# Shaping a nanobody against the helices of alpha-SNAP

A methionine, set among small alanines on a target helix, lay at the centre of this site, with nanobody side chains gathered around it. The target was N-ethylmaleimide sensitive fusion protein attachment protein alpha (alpha-SNAP). All structures and binding outcomes here came from computation, and none was measured.

Target sequence: MDTSGKQAEAMALLAEAERKVKNSQSFFSGLFGGSSKIEEACEIYARAANMFKMAKNWSAAGNAFCQAAQLHLQLQSKHDAATCFVDAGNAFKKADPQEAINCLMRAIEIYTDMGRFTIAAKHHISIAEIYETELVDVEKAIAHYEQSADYYKGEESNSANLSG

Starting nanobody: QVQLVESGGGLVQAGDSLTLSCAASGRTSSIRANGWFRQHPGKEREFVASITVLLGSTYYADSVKGRFTISRDDVKNMVYLQMNSLKPEDTAVYYCAAIVARDEDDPDDDEVYWGQGTQVTVSS

Predicted starting complex, target first:
């Protein structure tokens, strides 16, 4: 498998994505909704990230996914931003566990703001597993398992309200 | 239409630092990104680091992150790779790469140009 070709292609995609972002700023005075160039850049960053991922360059993949996530925030596309932060966190998991946690926390903040507590709880479990296995920090692992349980308990209470 | 010449390779001891340089000539205004790759004997070329020209964003292979730093000097058309805390597994031929726009206003046909390489040998 020739991974150098994929990573050279990723380099070209990263440069193209930046050019799309730069061009969008020359035509807008702060509006991000509906911009096709920013949406194209998001897709291009994700393609570059996936090429790095296929080449098992996990840190570069994670960084490219983070770029896509930040552009989705500019578009006010919260769901897509959270998805990209999760993809970044998953890519960083073994290569840079702390950055994985940072990205997953960014996703949790977005999901919590959206009222998506079950999804947020899932990612707290992911963070706890990273603390436990990659960083060997049991206290922080437990804190995140407990936070996940609190989220699930809150969802259980809300669901119980429907029996009337 | 872009020529890349690497320099700065050599024999060093584990733990040493070394700086590689890459001089670009020709249509240098068409360069969109620069990178470093390396090749061990009998193995395929692998990515080391890249930097974008427009915003200066950097990307690194997992094996060199935290030890290597890529940078550019736009005025001199130079690309550098600062290699710190060198290990015997960093021994390889290092190649400079450039992503070049084929036409100054047509971005669709970017091409990759490669230097001829510079040997880095890290002994234990």
């Amino acid at each position: 498998m020739d991974t150098s070709g994929k990573q050279a292609e990723a380099m070209a995609l990263l440069a193209e994505a930046e050019r799309k972002v730069k061009n969008s700023q020359s035509f807008f005075s702060g509006l991000f909704g509906g911009s096709s160039k920013i949406e194209e850049a998001c897709e291009i960053y994700a393609r570059a990230a996936n090429m790095f991922k296929m080449a098992k360059n996990w840190s570069a993949a994670g960084n490219a996914f983070c770029q896509a996530a930040q552009l989705h925030l500019q578009l006010q596309s919260k769901h897509d931003a959270a998805t990209c932060f999760v993809d970044a966190g998953n890519a960083f998991k073994k290569a840079d566990p702390q950055e994985a946690i940072n990205c997953l926390m960014r996703a949790i903040e977005i999901y919590t703001d959206m009222g998506r507590f079950t999804i947020a709880a899932k990612h707290h479990i992911s963070i706890a597993e990273i603390y436990e296995t990659e960083l060997v920090d049991v206290e922080k692992a437990i804190a995140h398992y407990e936070q996940s349980a609190d989220y699930y308990k809150g969802e259980e209470s809300n669901s119980a309200n429907l029996s009337g | 239409q872009v020529q890349l010449v690497e320099s700065g390779g050599g024999l060093v001891q584990a733990g040493d630092s070394l700086t590689l340089s890459c001089a670009a000539s020709g249509r240098t205004s068409s360069i969109r990104a620069n990178g470093w790759f390396r090749q061990h004997p009998g193995k395929e070329r692998e990515f080391v680091a890249s930097i974008t020209v427009l915003l200066g964003s950097t990307y690194y292979a997992d094996s060199v992150k935290g030890r290597f730093t890529i940078s550019r000097d736009d005025v001199k058309n130079m690309v550098y790779l600062q290699m710190n805390s060198l290990k015997p597994e960093d021994t390889a031929v290092y190649y400079c790469a450039a992503i070049v726009a084929r036409d100054e206003d047509d971005p669709d046909d970017d091409e990759v140009y490669w230097g001829q390489g510079t040997q880095v040998t890290v002994s234990s």

Residues are numbered sequentially along each chain, without an antibody numbering scheme. Each mutant carried one nanobody substitution and was compared with the template, the best design up to that point.

## CDR1 and CDR3 along the methionine's helix

G35->P left the nanobody a much weaker binder in the prediction. The CDR1 glycine had only grazed target M11, and proline made no steady contact. Nanobody A33 and Y59 gained packing on M11, and D110 on target A12, but framework F37 lost its hold on target Q7, A8 and M11. Proline's rigid ring may have distorted the strand carrying F37.

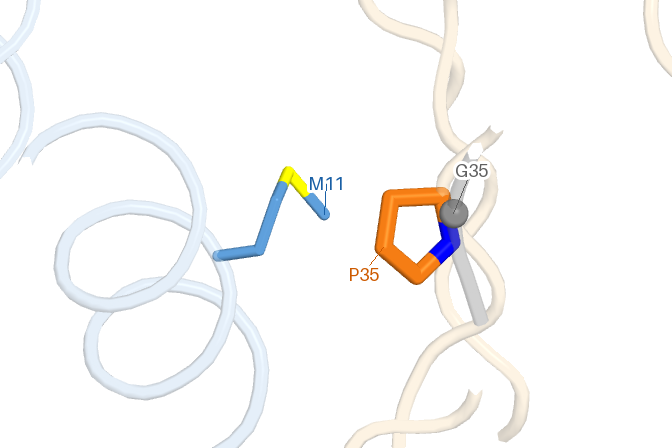
G35->P beside target M11, with the old side chain gray, the new one orange and the target blue. Only one of the repeated predictions is pictured each time, with dashes for its possible hydrogen bonds; a bond that most other predictions lack is treated as absent in the text.

D110->R was likely an improvement, by the computed ranking. The CDR3 aspartate had barely reached target A12, whereas arginine packed on it and formed salt bridges with target E9 and E16. Elsewhere, nanobody R32 gained packing on target R19, and framework E44 lost its hydrogen bond and packing with target D2. Removing a negative charge from this acidic stretch and covering A12 could both have helped. This mutant became the template.

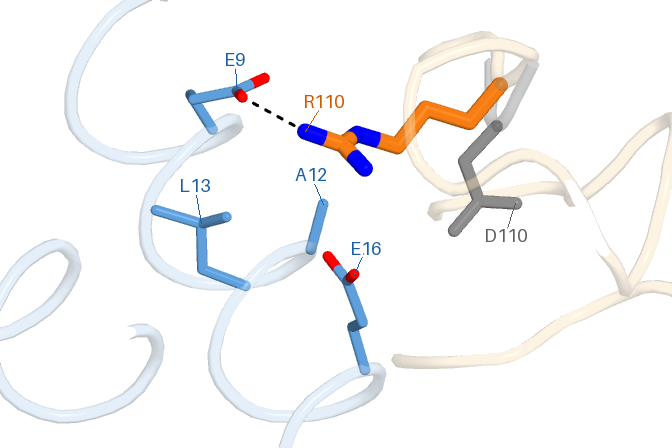
D110->R with target E9, A12, L13 and E16.

The R32->G substitution compromised predicted affinity. The CDR1 arginine had packed on target R19 despite their like charges, while glycine only brushed target A15. Nanobody R110 also lost its salt bridge to target E9.

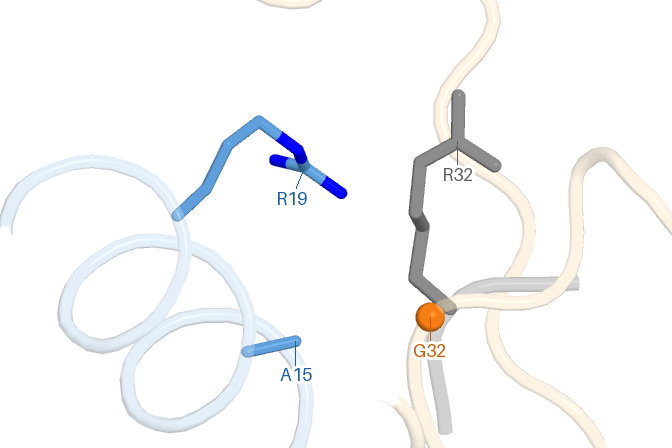
R32->G with target A15 and R19.

The R32->S mutant, built from the same template, was modelled as neither stronger nor weaker. Serine also gave up R19 and only brushed A15. Nanobody R110 lost its contacts with target A12 and E16 but packed on E9, while nanobody D105 formed a salt bridge with target K20 and P107 packed on target L13. Losing R19 alone therefore seemed not to explain glycine's result. Glycine may have loosened the loop, or serine's new contacts may have compensated.

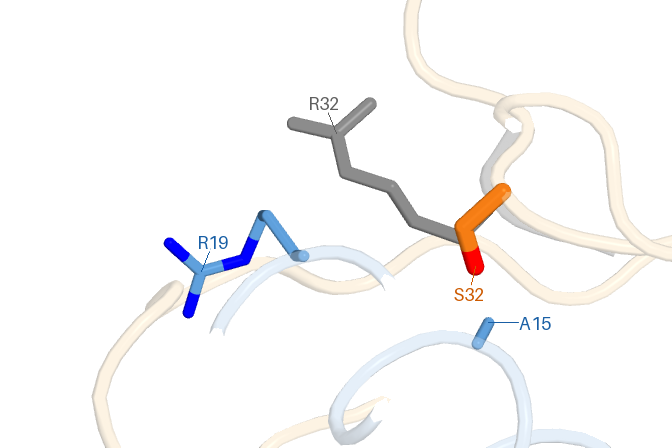
R32->S with target A15 and R19.

Taken alone, A33->G was predicted to bind far less tightly than the template. The alanine had made only marginal contact with target M11 and A15, yet the mutant could not be placed on the target with confidence. Such light contacts hardly explained this, though the methyl group may have helped hold CDR1 in shape.

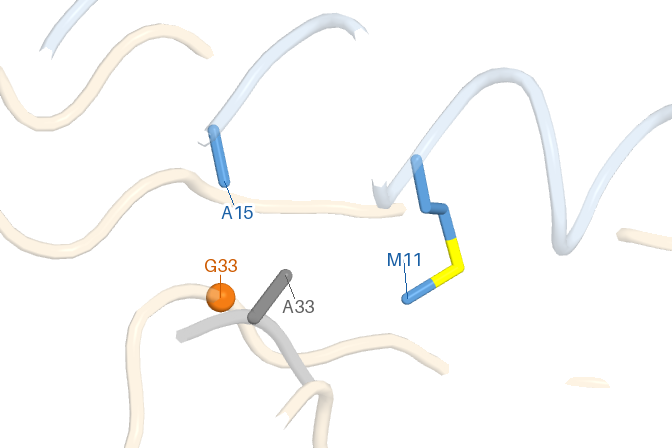
A33->G with target M11 and A15.

## CDR2 around target E18

My read on the prediction for G56->A was probably no real difference. Glycine had lain just within reach of target E18, and alanine made no lasting contact, so the added methyl apparently had little to offer. The template kept its glycine.

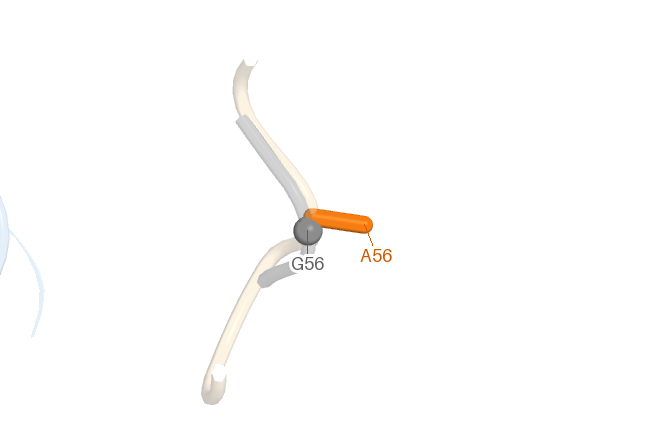
G56->A, with no target residue close enough to be drawn.

L55->Y left the nanobody a stronger binder in the model. Like leucine, tyrosine packed on target E18 and hydrogen-bonded to it through the backbone. The unchanged contacts did not explain the gain, although a broad ring with a polar tip might suit this charged surface better than leucine. Y55 joined R110 in the template.

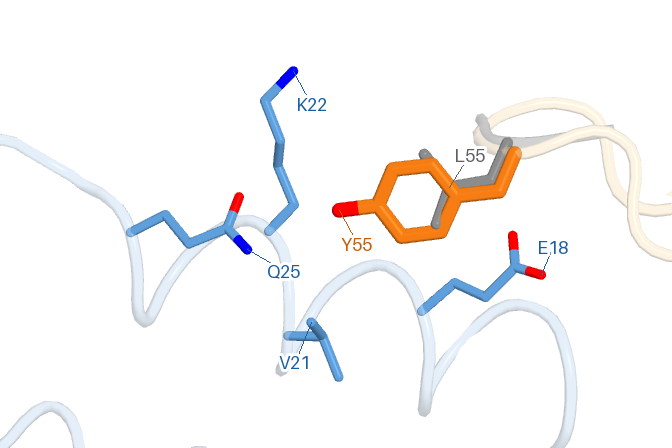
L55->Y with target E18, V21, K22 and Q25.

L54->I was likely a wash for predicted binding. Both isomers packed on target E18, R19 and K22, whose long side chains offer nonpolar stems beneath their charges. Nanobody Y55 gained a hydrogen bond to target Q25, and E104 a backbone hydrogen bond to target R19, without a net benefit. Leucine stayed.

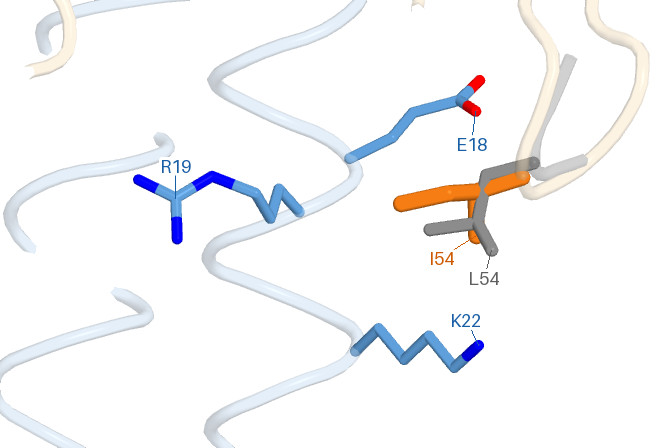
L54->I with target E18, R19 and K22.

## Around target M11 and the edge of CDR2

The I99->L substitution severely compromised computed affinity. In CDR3, isoleucine had packed across target A8, M11 and A12, but leucine retained only A12. Nanobody P107 also lost its packing on target E16, as did V112 on A8. Isoleucine branches closer to the backbone than leucine, and that shape appeared to matter on this shallow nonpolar patch, although the same two residues had been interchangeable at position 54.

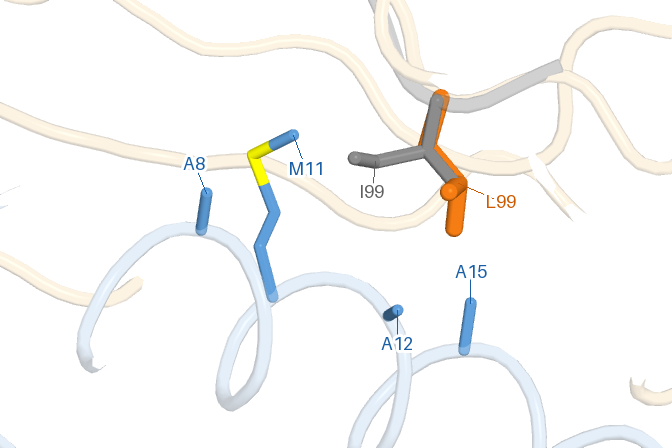
I99->L with target A8, M11, A12 and A15.

The G56->S mutant was predicted to be neither stronger nor weaker than the template. Serine, like alanine before it, lost glycine's faint contact with target E18 and found no steady partner. The position seemed tolerant of small residues, and glycine was retained.

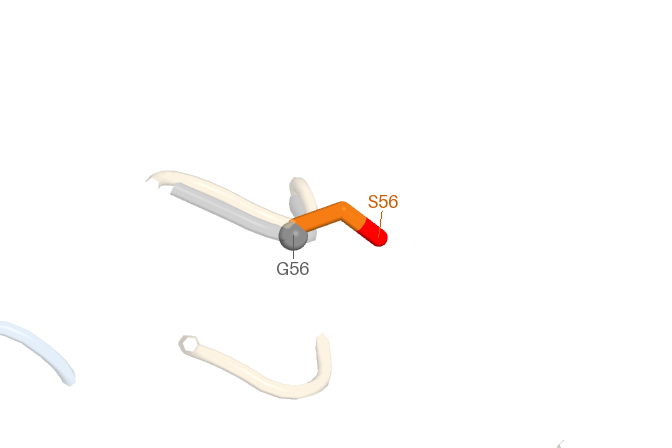
G56->S, with no target residue near enough to show.

On its own, N34->S was expected to bind about as tightly as the template. Both of these polar CDR1 residues only skimmed target M11, so shortening the side chain probably cost little. It was not carried forward.

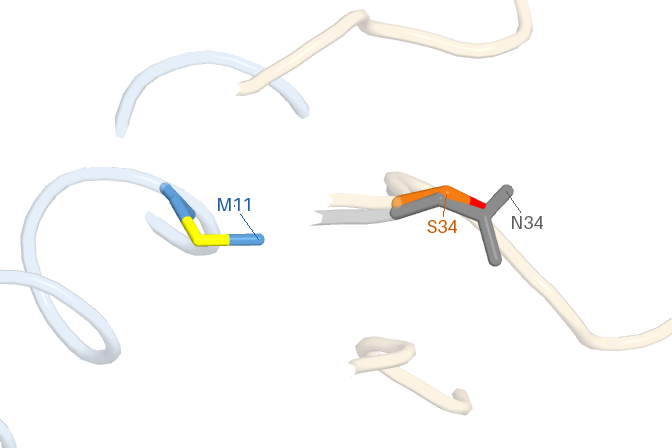
N34->S beside target M11.

## The flanks of CDR2 and CDR3

My read on the model of Y59->F was a probable loss in affinity. Phenylalanine packed on target L14, A60, N63 and A64, just as the CDR2 tyrosine had. The missing hydroxyl evidently counted in the prediction, but no hydrogen bond had been seen for it, so the contacts left the loss unexplained.

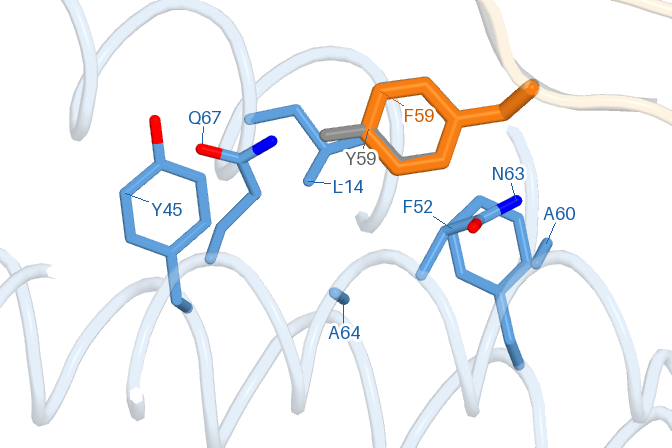
Y59->F among target L14, F52, A60, N63 and A64.

Y59->P left the nanobody a far weaker predicted binder. Proline kept target L14 and reached F52 but lost A60, N63 and A64. Nanobody F47, L54 and V112 lost packing on target F52, E18 and A8, respectively. In return, nanobody T52 packed on target A15 and Y55 hydrogen-bonded to the backbone of target K22. Proline probably both underfilled the space between the helices and disturbed the binder's strand.

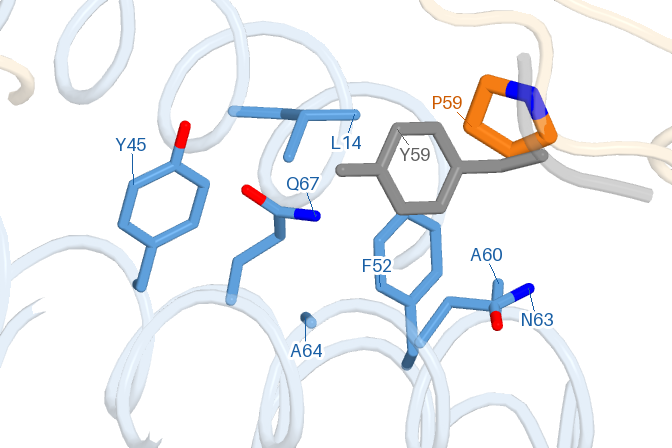
Y59->P among target L14, F52, A60, N63 and A64.

S57->N was likely a wash, according to the calculation. Asparagine preserved serine's hydrogen bond to target E18, suggesting that either small donor could serve the carboxylate. The template kept serine.

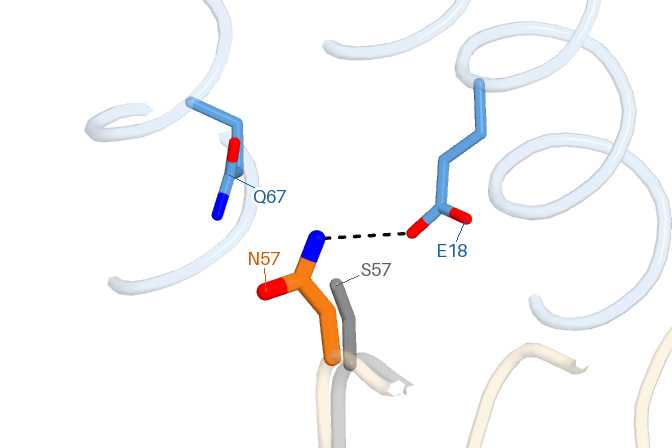
S57->N with target E18 and Q67.

The R110->Y substitution boosted predicted affinity. Tyrosine gave up arginine's salt bridges to target E9 and E16 but still packed on A12. Nanobody Y59 gained packing on target F52, while framework E44 lost a hydrogen bond to target T3. A positive charge was thus dispensable. Across aspartate, arginine and tyrosine, the results fitted a preference for covering A12 without bringing in a negative charge, perhaps best met by a flat ring. This mutant became the template.

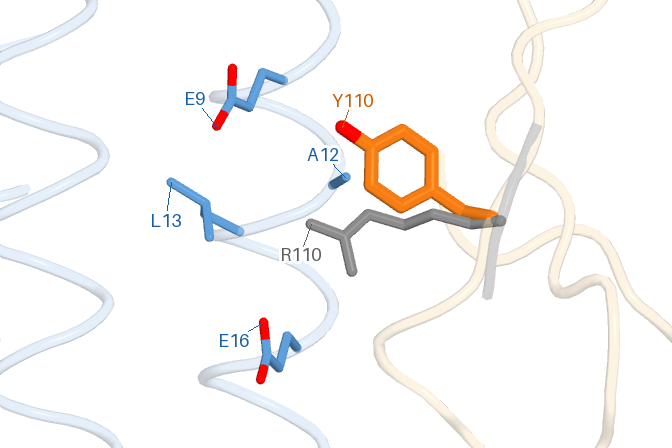
R110->Y with target E9, A12, L13 and E16.

## What the target wanted

The best design combined L55->Y with D110->Y, reached by way of arginine. It was predicted to bind far better than the start, with a confidently modelled interface.

Final nanobody: QVQLVESGGGLVQAGDSLTLSCAASGRTSSIRANGWFRQHPGKEREFVASITVLYGSTYYADSVKGRFTISRDDVKNMVYLQMNSLKPEDTAVYYCAAIVARDEDDPDDYEVYWGQGTQVTVSS

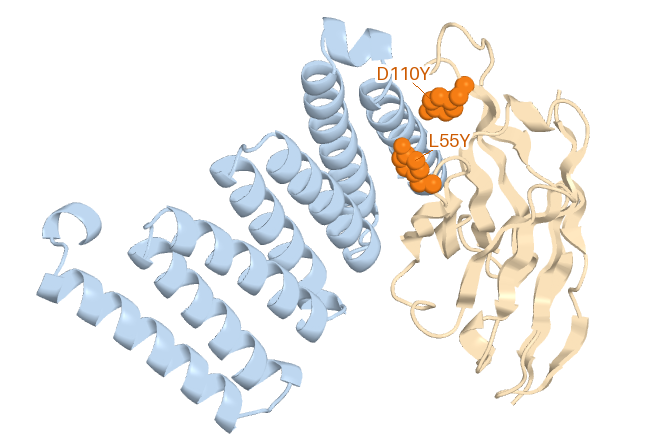
The final complex, with the target pale blue, the nanobody pale orange and the side chains that differ from the start as orange spheres.

The predictions favored close nonpolar packing around target A8, M11 and A12, with isoleucine at nanobody position 99 and tyrosine at 110. Nanobody F37, F47, S50 and V112 completed that patch, though none was varied. Position 59 did best as tyrosine, hydroxyl included, against target L14, F52, A60, N63 and A64. Nearby, untested framework D62 and K65 made polar links to target W58, S59 and D96.

Target E18 drew hydrogen bonds from nanobody T52, the backbone at 55 and a small donor at 57. Here the models preferred tyrosine to leucine at 55 and accepted leucine or isoleucine at 54, while serine was tolerated at 32, 34 and 56. They disfavored proline at 35 or 59, glycine at 32 or 33, phenylalanine at 59, leucine at 99 and aspartate at 110.